# Substitutions in a minibinder against an IS630 family transposase

The target is a bacterial IS630 family transposase, or possibly one domain of it.

Target sequence: MLRANGLKPHLVRTYKVSRDPEFAAKVTDVVGLYLNPPQNAIVLSVDEKTQIHALERTHRPLPLREGRARRHTHDYKPHGVVDLYAALNVANGEVTHRCTDSHAAKGFLRFMKHVARRHPRQELHIVLDHSSTHGTAEVKEWLAKIPRVHFHYTPTSASWLNQVESFFGILGKQSLGVAHSPSKVALREHIDAYIGHWNERLDSLHLDETGRFDHPLVEANA

Starting minibinder: MIEEEEEKLEKEIFEVMMKMMKLGDKSSSSSSSSSSSPFEYIRLFRRFKRLAKKYVKLLKKKEQ

Predicted structure:
Amino acid sequence: MLRANGLKPHLVRTYKVSRDPEFAAKVTDVVGLYLNPPQNAIVLSVDEKTQIHALERTHRPLPLREGRARRHTHDYKPHGVVDLYAALNVANGEVTHRCTDSHAAKGFLRFMKHVARRHPRQELHIVLDHSSTHGTAEVKEWLAKIPRVHFHYTPTSASWLNQVESFFGILGKQSLGVAHSPSKVALREHIDAYIGHWNERLDSLHLDETGRFDHPLVEANA
Amino acid sequence: MIEEEEEKLEKEIFEVMMKMMKLGDKSSSSSSSSSSSPFEYIRLFRRFKRLAKKYVKLLKKKEQ
Repeated sequence: MLRANGLKPHLVRTYKVSRDPEFAAKVTDVVGLYLNPPQNAIVLSVDEKTQIHALERTHRPLPLREGRARRHTHDYKPHGVVDLYAALNVANGEVTHRCTDSHAAKGFLRFMKHVARRHPRQELHIVLDHSSTHGTAEVKEWLAKIPRVHFHYTPTSASWLNQVESFFGILGKQSLGVAHSPSKVALREHIDAYIGHWNERLDSLHLDETGRFDHPLVEANA
Repeated sequence: MIEEEEEKLEKEIFEVMMKMMKLGDKSSSSSSSSSSSPFEYIRLFRRFKRLAKKYVKLLKKKEQ
């Protein structure tokens, strides 16, 4: 039942519903990481996008109706699903990722180990939601063995803090919605290529948002 | 007062987040490899950080 007061129910819930006693503390923690990362540390927004379908487009002409060409309906042949794990570096926008088979056991832990190996001498601050796959016994045991990796959980109903979800939205619209993937391997290659181009575009950009990409002469003319 | 400023900031943050999530919706480009999306993400994230800083300050005032 919608209210007649002119407010949309989901917007009201987004702004006002979370009365978590830890809400302000969790928001303050995550925003603090984004604004002022610790010295020699990397802040990563991490999440997964599950059940990405490998879909093969089949080009069968349909009979025209009323002089209008019909866009292909039912023109997809499914070839399975892939899960995507991504870590967005909030300072520079670069994405580290890994595609895994759907239902692969310990996919999150394997991804986190991959991320940690990529940054072997740095403190890692991981912003993520508090899902059951992120807090398994195996993950907790791993974290105890690698104290340079720190988890920072977003509060319930504050997905806007988890920046990697914005990347998943972009990926979904620009890549996955137009993909032709006759196999899971083809889908993984398509995702790999998209993320590679994303990172290459960032490497060609002299980012002044963080001190890590500071190029003094260009910034002096801002 | 503080509640009005908080509501204004919440709306501005929400609007920036919606823009960030909709970067892939631009219909003027038919290519999925739109070359401006990472740059636009960085620009919007900069604005997000400025708004989030103000929002955290308000949250701290409310807890006092």

Every structure and every effect on binding described here is predicted by computation, not measured.

## The connecting loop and the second helix

The first variant, E7K/S34I, is computed to be favorable relative to the starting design. In the binder's loop, S34 only grazes the target's Q174, whereas the larger, nonpolar I34 packs against it. The backbone of binder S33 also gains a hydrogen bond to Q174, while binder D25 loses its packing and salt bridge with target K173. Position 7, in the first helix, makes no lasting contact as either residue. Closer loop packing is a plausible cause, though neither substitution is tested alone. Both are kept in the template, the best design so far, on which the next variant is built.

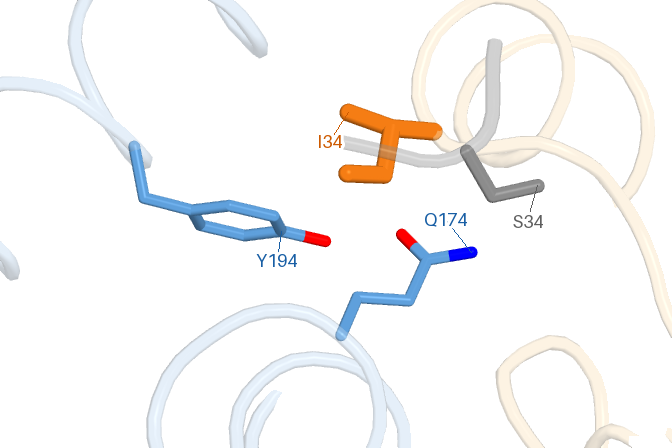
S34I beside target Q174 and Y194, with the old side chain in gray, the new one in orange and target residues in blue. These views use one predicted model apiece and draw its polar contacts as dashes; the text counts only contacts that most of the models share.

With G24D/L59E, predicted affinity falls sharply, and no reliable bound arrangement emerges. In the template, the loop's G24 lies lightly against target K173 and Q174, and the second helix's L59 rests on target F23, A24 and V27. Aspartate may restrict a loop that needs glycine's flexibility, or glutamate may place a charge on a nonpolar patch.

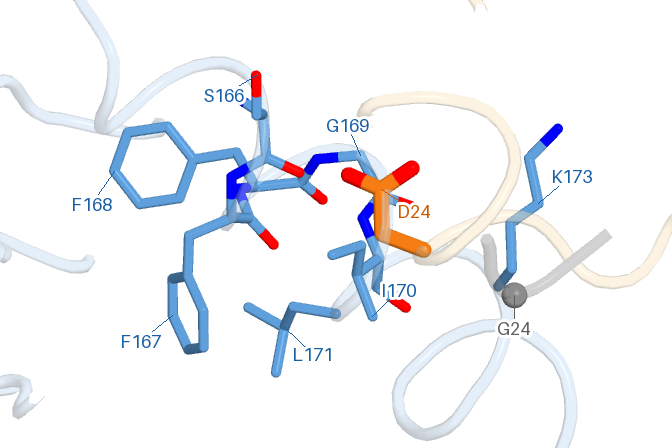
G24D, with the variant laid onto the template's pose, near target residues S166 to L171 and K173.

I42F, in the second helix, is computed to be unfavorable. The binder's isoleucine contacts target N92 and F213, but phenylalanine keeps only N92. The larger, flat ring apparently fits this site less well than the branched aliphatic side chain.

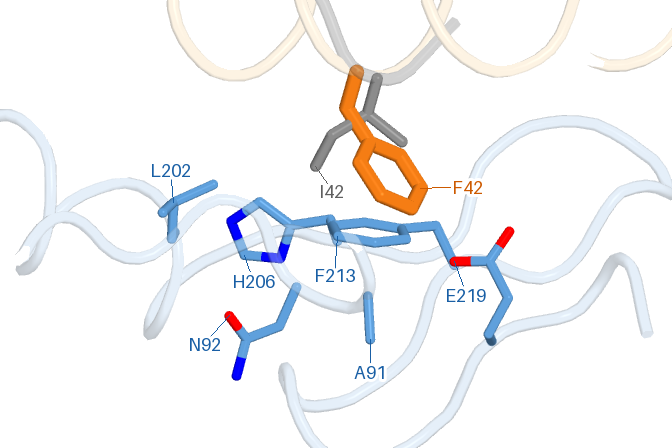
I42F among target residues including A91, N92, L202 and F213.

Predicted affinity falls steeply for P38I, which cannot be placed on the target with confidence. The template's P38 sits near the start of the second helix, against target W198, R201 and L202. Proline suits the first turn of a helix, so isoleucine may disturb the local backbone as well as the fit, even though it is also nonpolar.

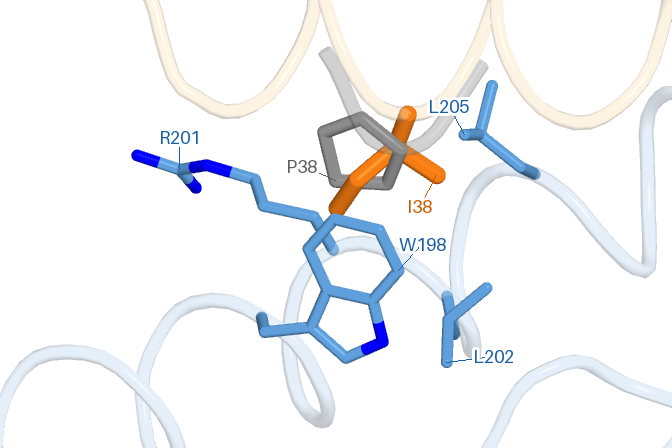
P38I beside target W198, R201, L202 and L205.

The variant I34K/Y55R is computed to be strongly unfavorable, and its position on the target is uncertain. It replaces the loop isoleucine that lies against target Q174 and the second-helix tyrosine that lies against target F23, V27 and W160. Each substitution brings a positive charge to a packing position. Arginine seems a poor partner for that hydrophobic cluster, but its share of the loss cannot be separated.

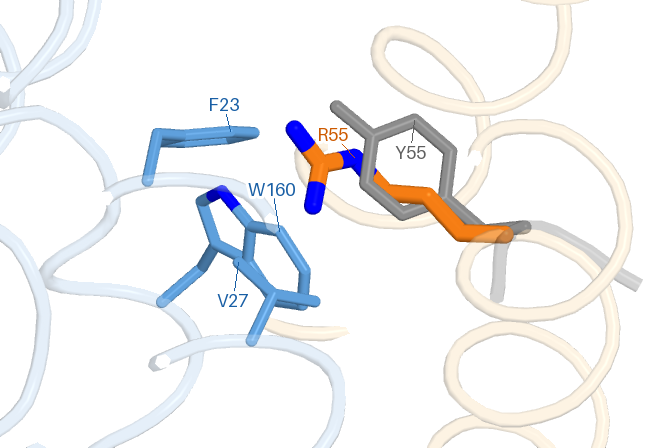
Y55R, with the variant laid onto the template's pose, near target F23, V27 and W160.

For P38L/I42K, predicted affinity falls. Binder L38 keeps proline's partners and adds target L205, while K42 leaves target N92 and F213 for L205. The binder's loop loses its contacts with Q174 and its backbone hydrogen bond to R201. Its first helix gains packing, E10 on target Y15 and F14 on target T14 and W160, which evidently does not compensate. Position 38 can therefore hold leucine in a bound model, suggesting that isoleucine's branching next to the backbone is part of the difficulty with P38I.

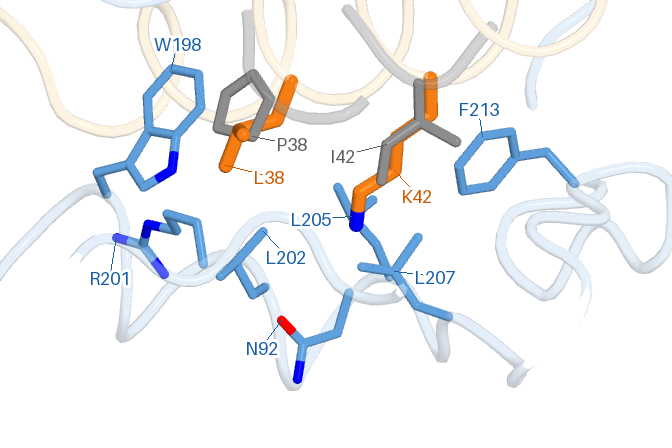
P38L/I42K among target residues including N92, W198, R201, L202, L205 and F213.

## The surface around target W160, Q163 and S166

M20L, in the first helix, is computed to be unfavorable. The binder's methionine makes only glancing contact with target Q163, S166 and I170, and leucine no longer reaches I170. The longer, more flexible side chain may follow this surface better, although such light contacts offer limited evidence.

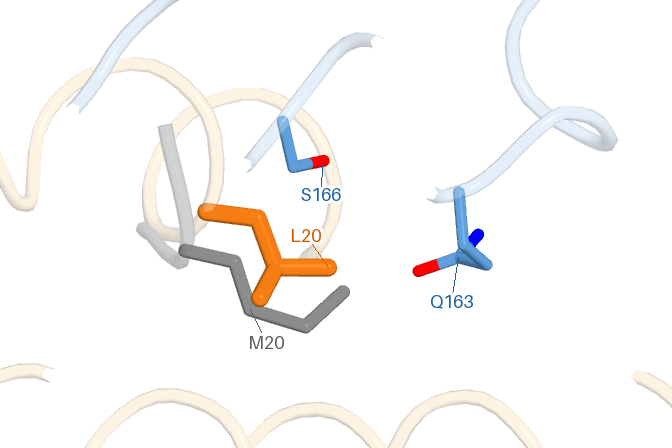
M20L beside target Q163 and S166.

Predicted affinity also falls with E10R/F48M. In the second helix, F48 packs against target Y34, W160 and Q163, whereas M48 retains only W160. Position 10, in the first helix, stays peripheral, with arginine brushing target K16 and V17 as well as Y15. Binder M20 gains packing on S166 and D25 recovers its contacts with K173, but S33 loses its hydrogen bond to Q174. Removing the ring is a likely cause, though the charge reversal may contribute.

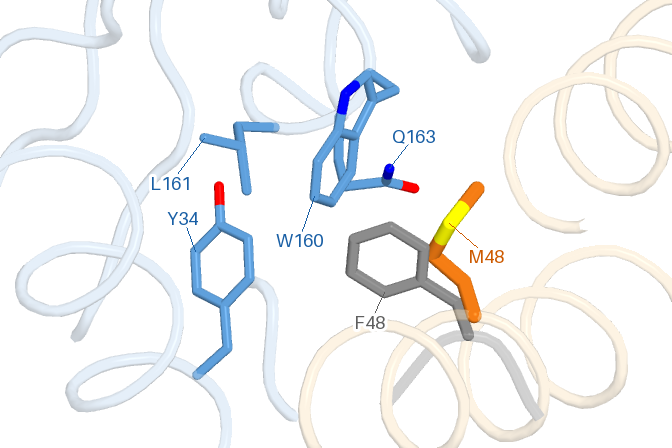
F48M among target Y34, W160, L161 and Q163.

The substitution Y41W is computed to be strongly favorable. In the second helix, tyrosine packs against target L88 and W198 and hydrogen bonds to Q163. Tryptophan keeps that packing, extends it to target G93 and hydrogen bonds to S166 instead. The salt bridge from binder D25 to target K173 also returns. The larger indole ring probably fills the site more completely while still offering a hydrogen bond donor. W41 joins the template.

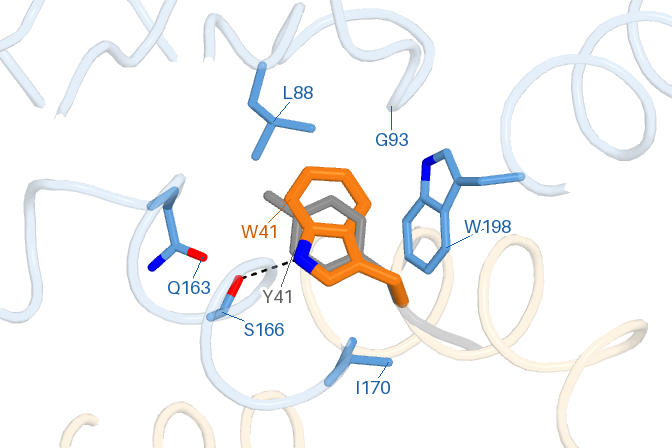
Y41W among target L88, G93, Q163, S166, I170 and W198.

## Along the second helix and its margins

A52V/K62R brings a large fall in predicted affinity. Both positions lie in the second helix, where residue 52 contacts target V31 as either alanine or valine, and residue 62 has no persistent partner. These contacts do not explain the loss. Valine may crowd a close approach and is less suited to a helix than alanine, but it is not tested alone.

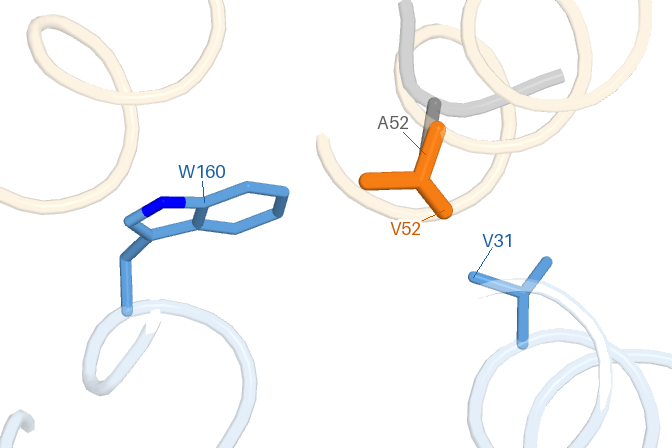
A52V beside target V31 and W160.

Predicted affinity rises with S29P/K60I. Loop position 29 has no stable target contact before or after, and the second helix's position 60 gives up a faint contact with target T28. Binder D25 again loses its salt bridge to K173. Nothing in these contacts accounts for the gain, although proline might help by stiffening the loop. Both substitutions pass into the template.

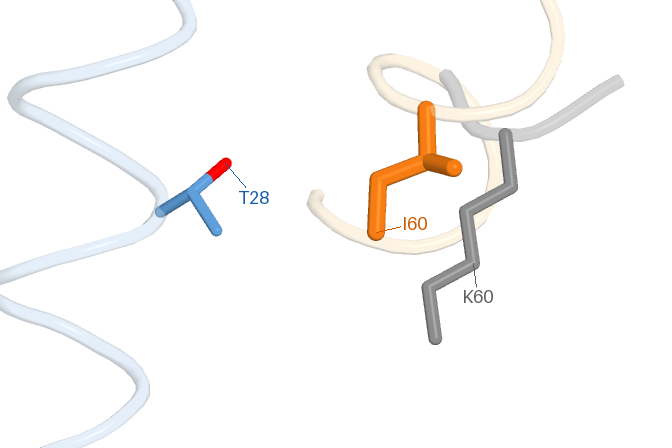
K60I near target T28.

The pair K11R/I42F is computed to be unfavorable. Position 11, in the first helix, remains without a steady partner. In this template I42 contacts target N92 and L202, and phenylalanine adds A91, G93 and L205. Binder W41, however, loses its packing on G93, which suggests that the neighboring rings compete for space.

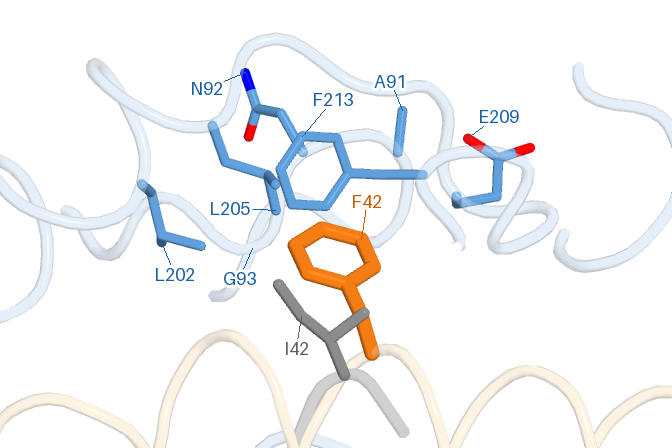
I42F among target residues including A91, N92, G93, L202 and L205.

When I42F is made alone on the same template, predicted affinity falls. Here the ring contacts target A91 and N92 but not L202. Binder W41 again parts from G93, and the backbone of S32 loses a hydrogen bond to target Q174. K11R is thus not needed to produce a loss. Since phenylalanine is also disfavored beside Y41, competition with tryptophan cannot be the whole explanation, and a poor fit at position 42 itself seems likely.

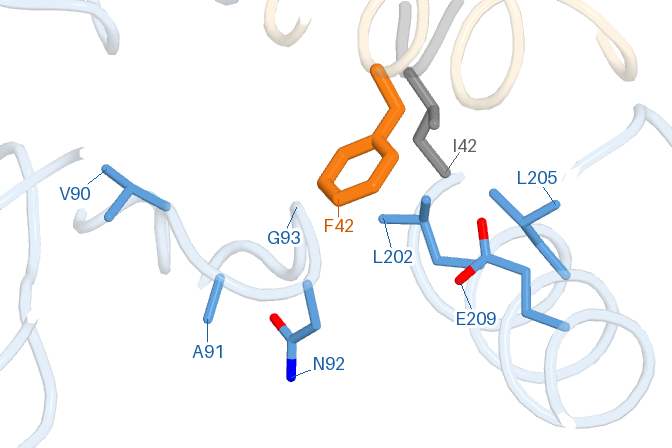
I42F among target residues including V90, A91, N92, G93 and L202.

## Both helices at target W160 and S166

I13M leaves predicted affinity essentially unchanged, so the template keeps isoleucine. Either side chain packs from the first helix against target W160, although in the variant binder F48 loses contact with target Y34 and binder Y55 with W160. The position appears to tolerate a different nonpolar side chain of similar size.

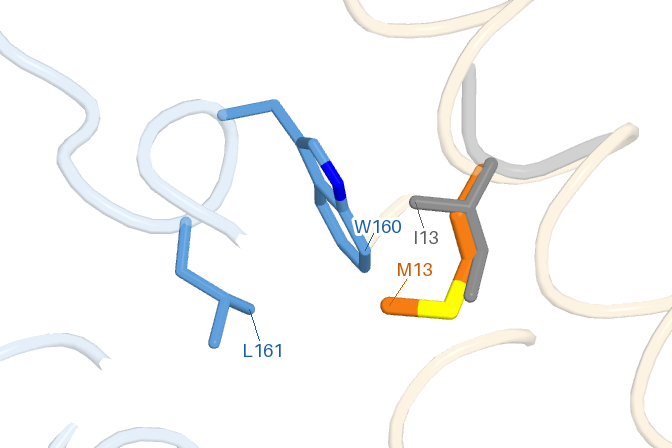
I13M beside target W160 and L161.

F48H is computed to be highly unfavorable. Phenylalanine's packing against target Y34, W160 and Q163 gives way to hydrogen bonds from histidine to the W160 backbone and to Q163. Binder E10 also gains a hydrogen bond to target Y15 and packs against Y15 and W160. Hydrogen bonds at an interface must repay the cost of shedding water, and these apparently cannot replace the lost packing. Together with the M48 variant, this suggests that position 48 needs a ring that is both broad and nonpolar.

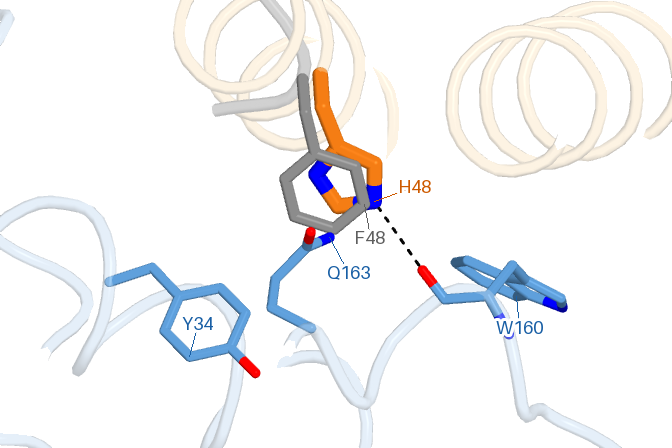
F48H among target Y34, W160 and Q163.

M21K is computed to be about neutral and is not carried forward. In the first helix, methionine rests on target S166, and lysine contacts both S166 and E165 without forming a salt bridge. Lysine's hydrocarbon stem can probably stand in for methionine on this polar part of the surface.

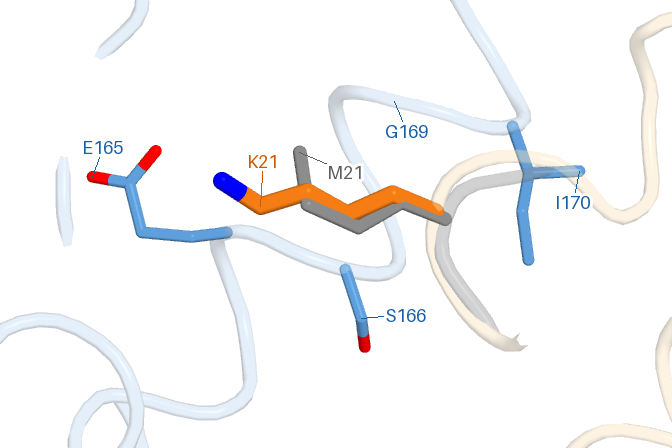
M21K near target E165, S166, G169 and I170.

## What the target asks of a binder

The best design overall carries E7K/S29P/S34I/Y41W/K60I. Its predicted affinity is far above that of the starting design, and its interface is modelled with confidence.

Final minibinder: MIEEEEKKLEKEIFEVMMKMMKLGDKSSPSSSSISSSPFEWIRLFRRFKRLAKKYVKLLIKKEQ

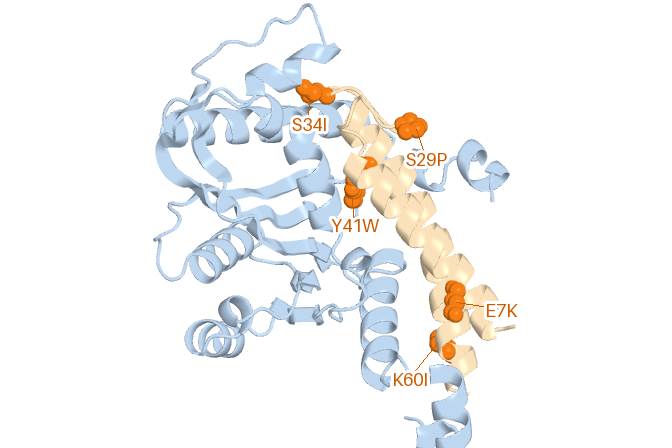
The whole final complex, with the target in pale blue, the binder in pale orange and the side chains that differ from the start as orange spheres.

The predictions favor a largely nonpolar face along the binder's second helix. The clearest preference is for tryptophan at 41, which packs against target L88, G93 and W198 and hydrogen bonds to S166. Beside it, they favor proline at 38 against target W198, R201 and L202, and isoleucine at 42 against N92 and L202. Phenylalanine is preferred at 48, against target Y34, W160 and Q163. Binder F45, never varied, also lies on Y34 and Q163.

Farther along, a small A52 meets target V31, while Y55 and L59 cover the patch formed by target F23, A24, V27 and W160. These preferences are less certain because they come from paired substitutions.

In the first helix, the predictions favor methionine over leucine at 20, and they accept isoleucine or methionine at 13 and methionine or lysine at 21. In the loop, the favored design packs I34 against target Q174 and Y194, with backbone hydrogen bonds from S32 to Q174 and from S35 to R201. The salt bridge between binder D25 and target K173 comes and goes without tracking predicted affinity.

The predictions argue against isoleucine at 38, phenylalanine at 42 and histidine at 48, and more tentatively against added bulk at 52 or charges at 24, 34, 42, 55 and 59. Extra contacts alone are a poor guide, and this target appears to favor side chains that fill their own site without disturbing their neighbors.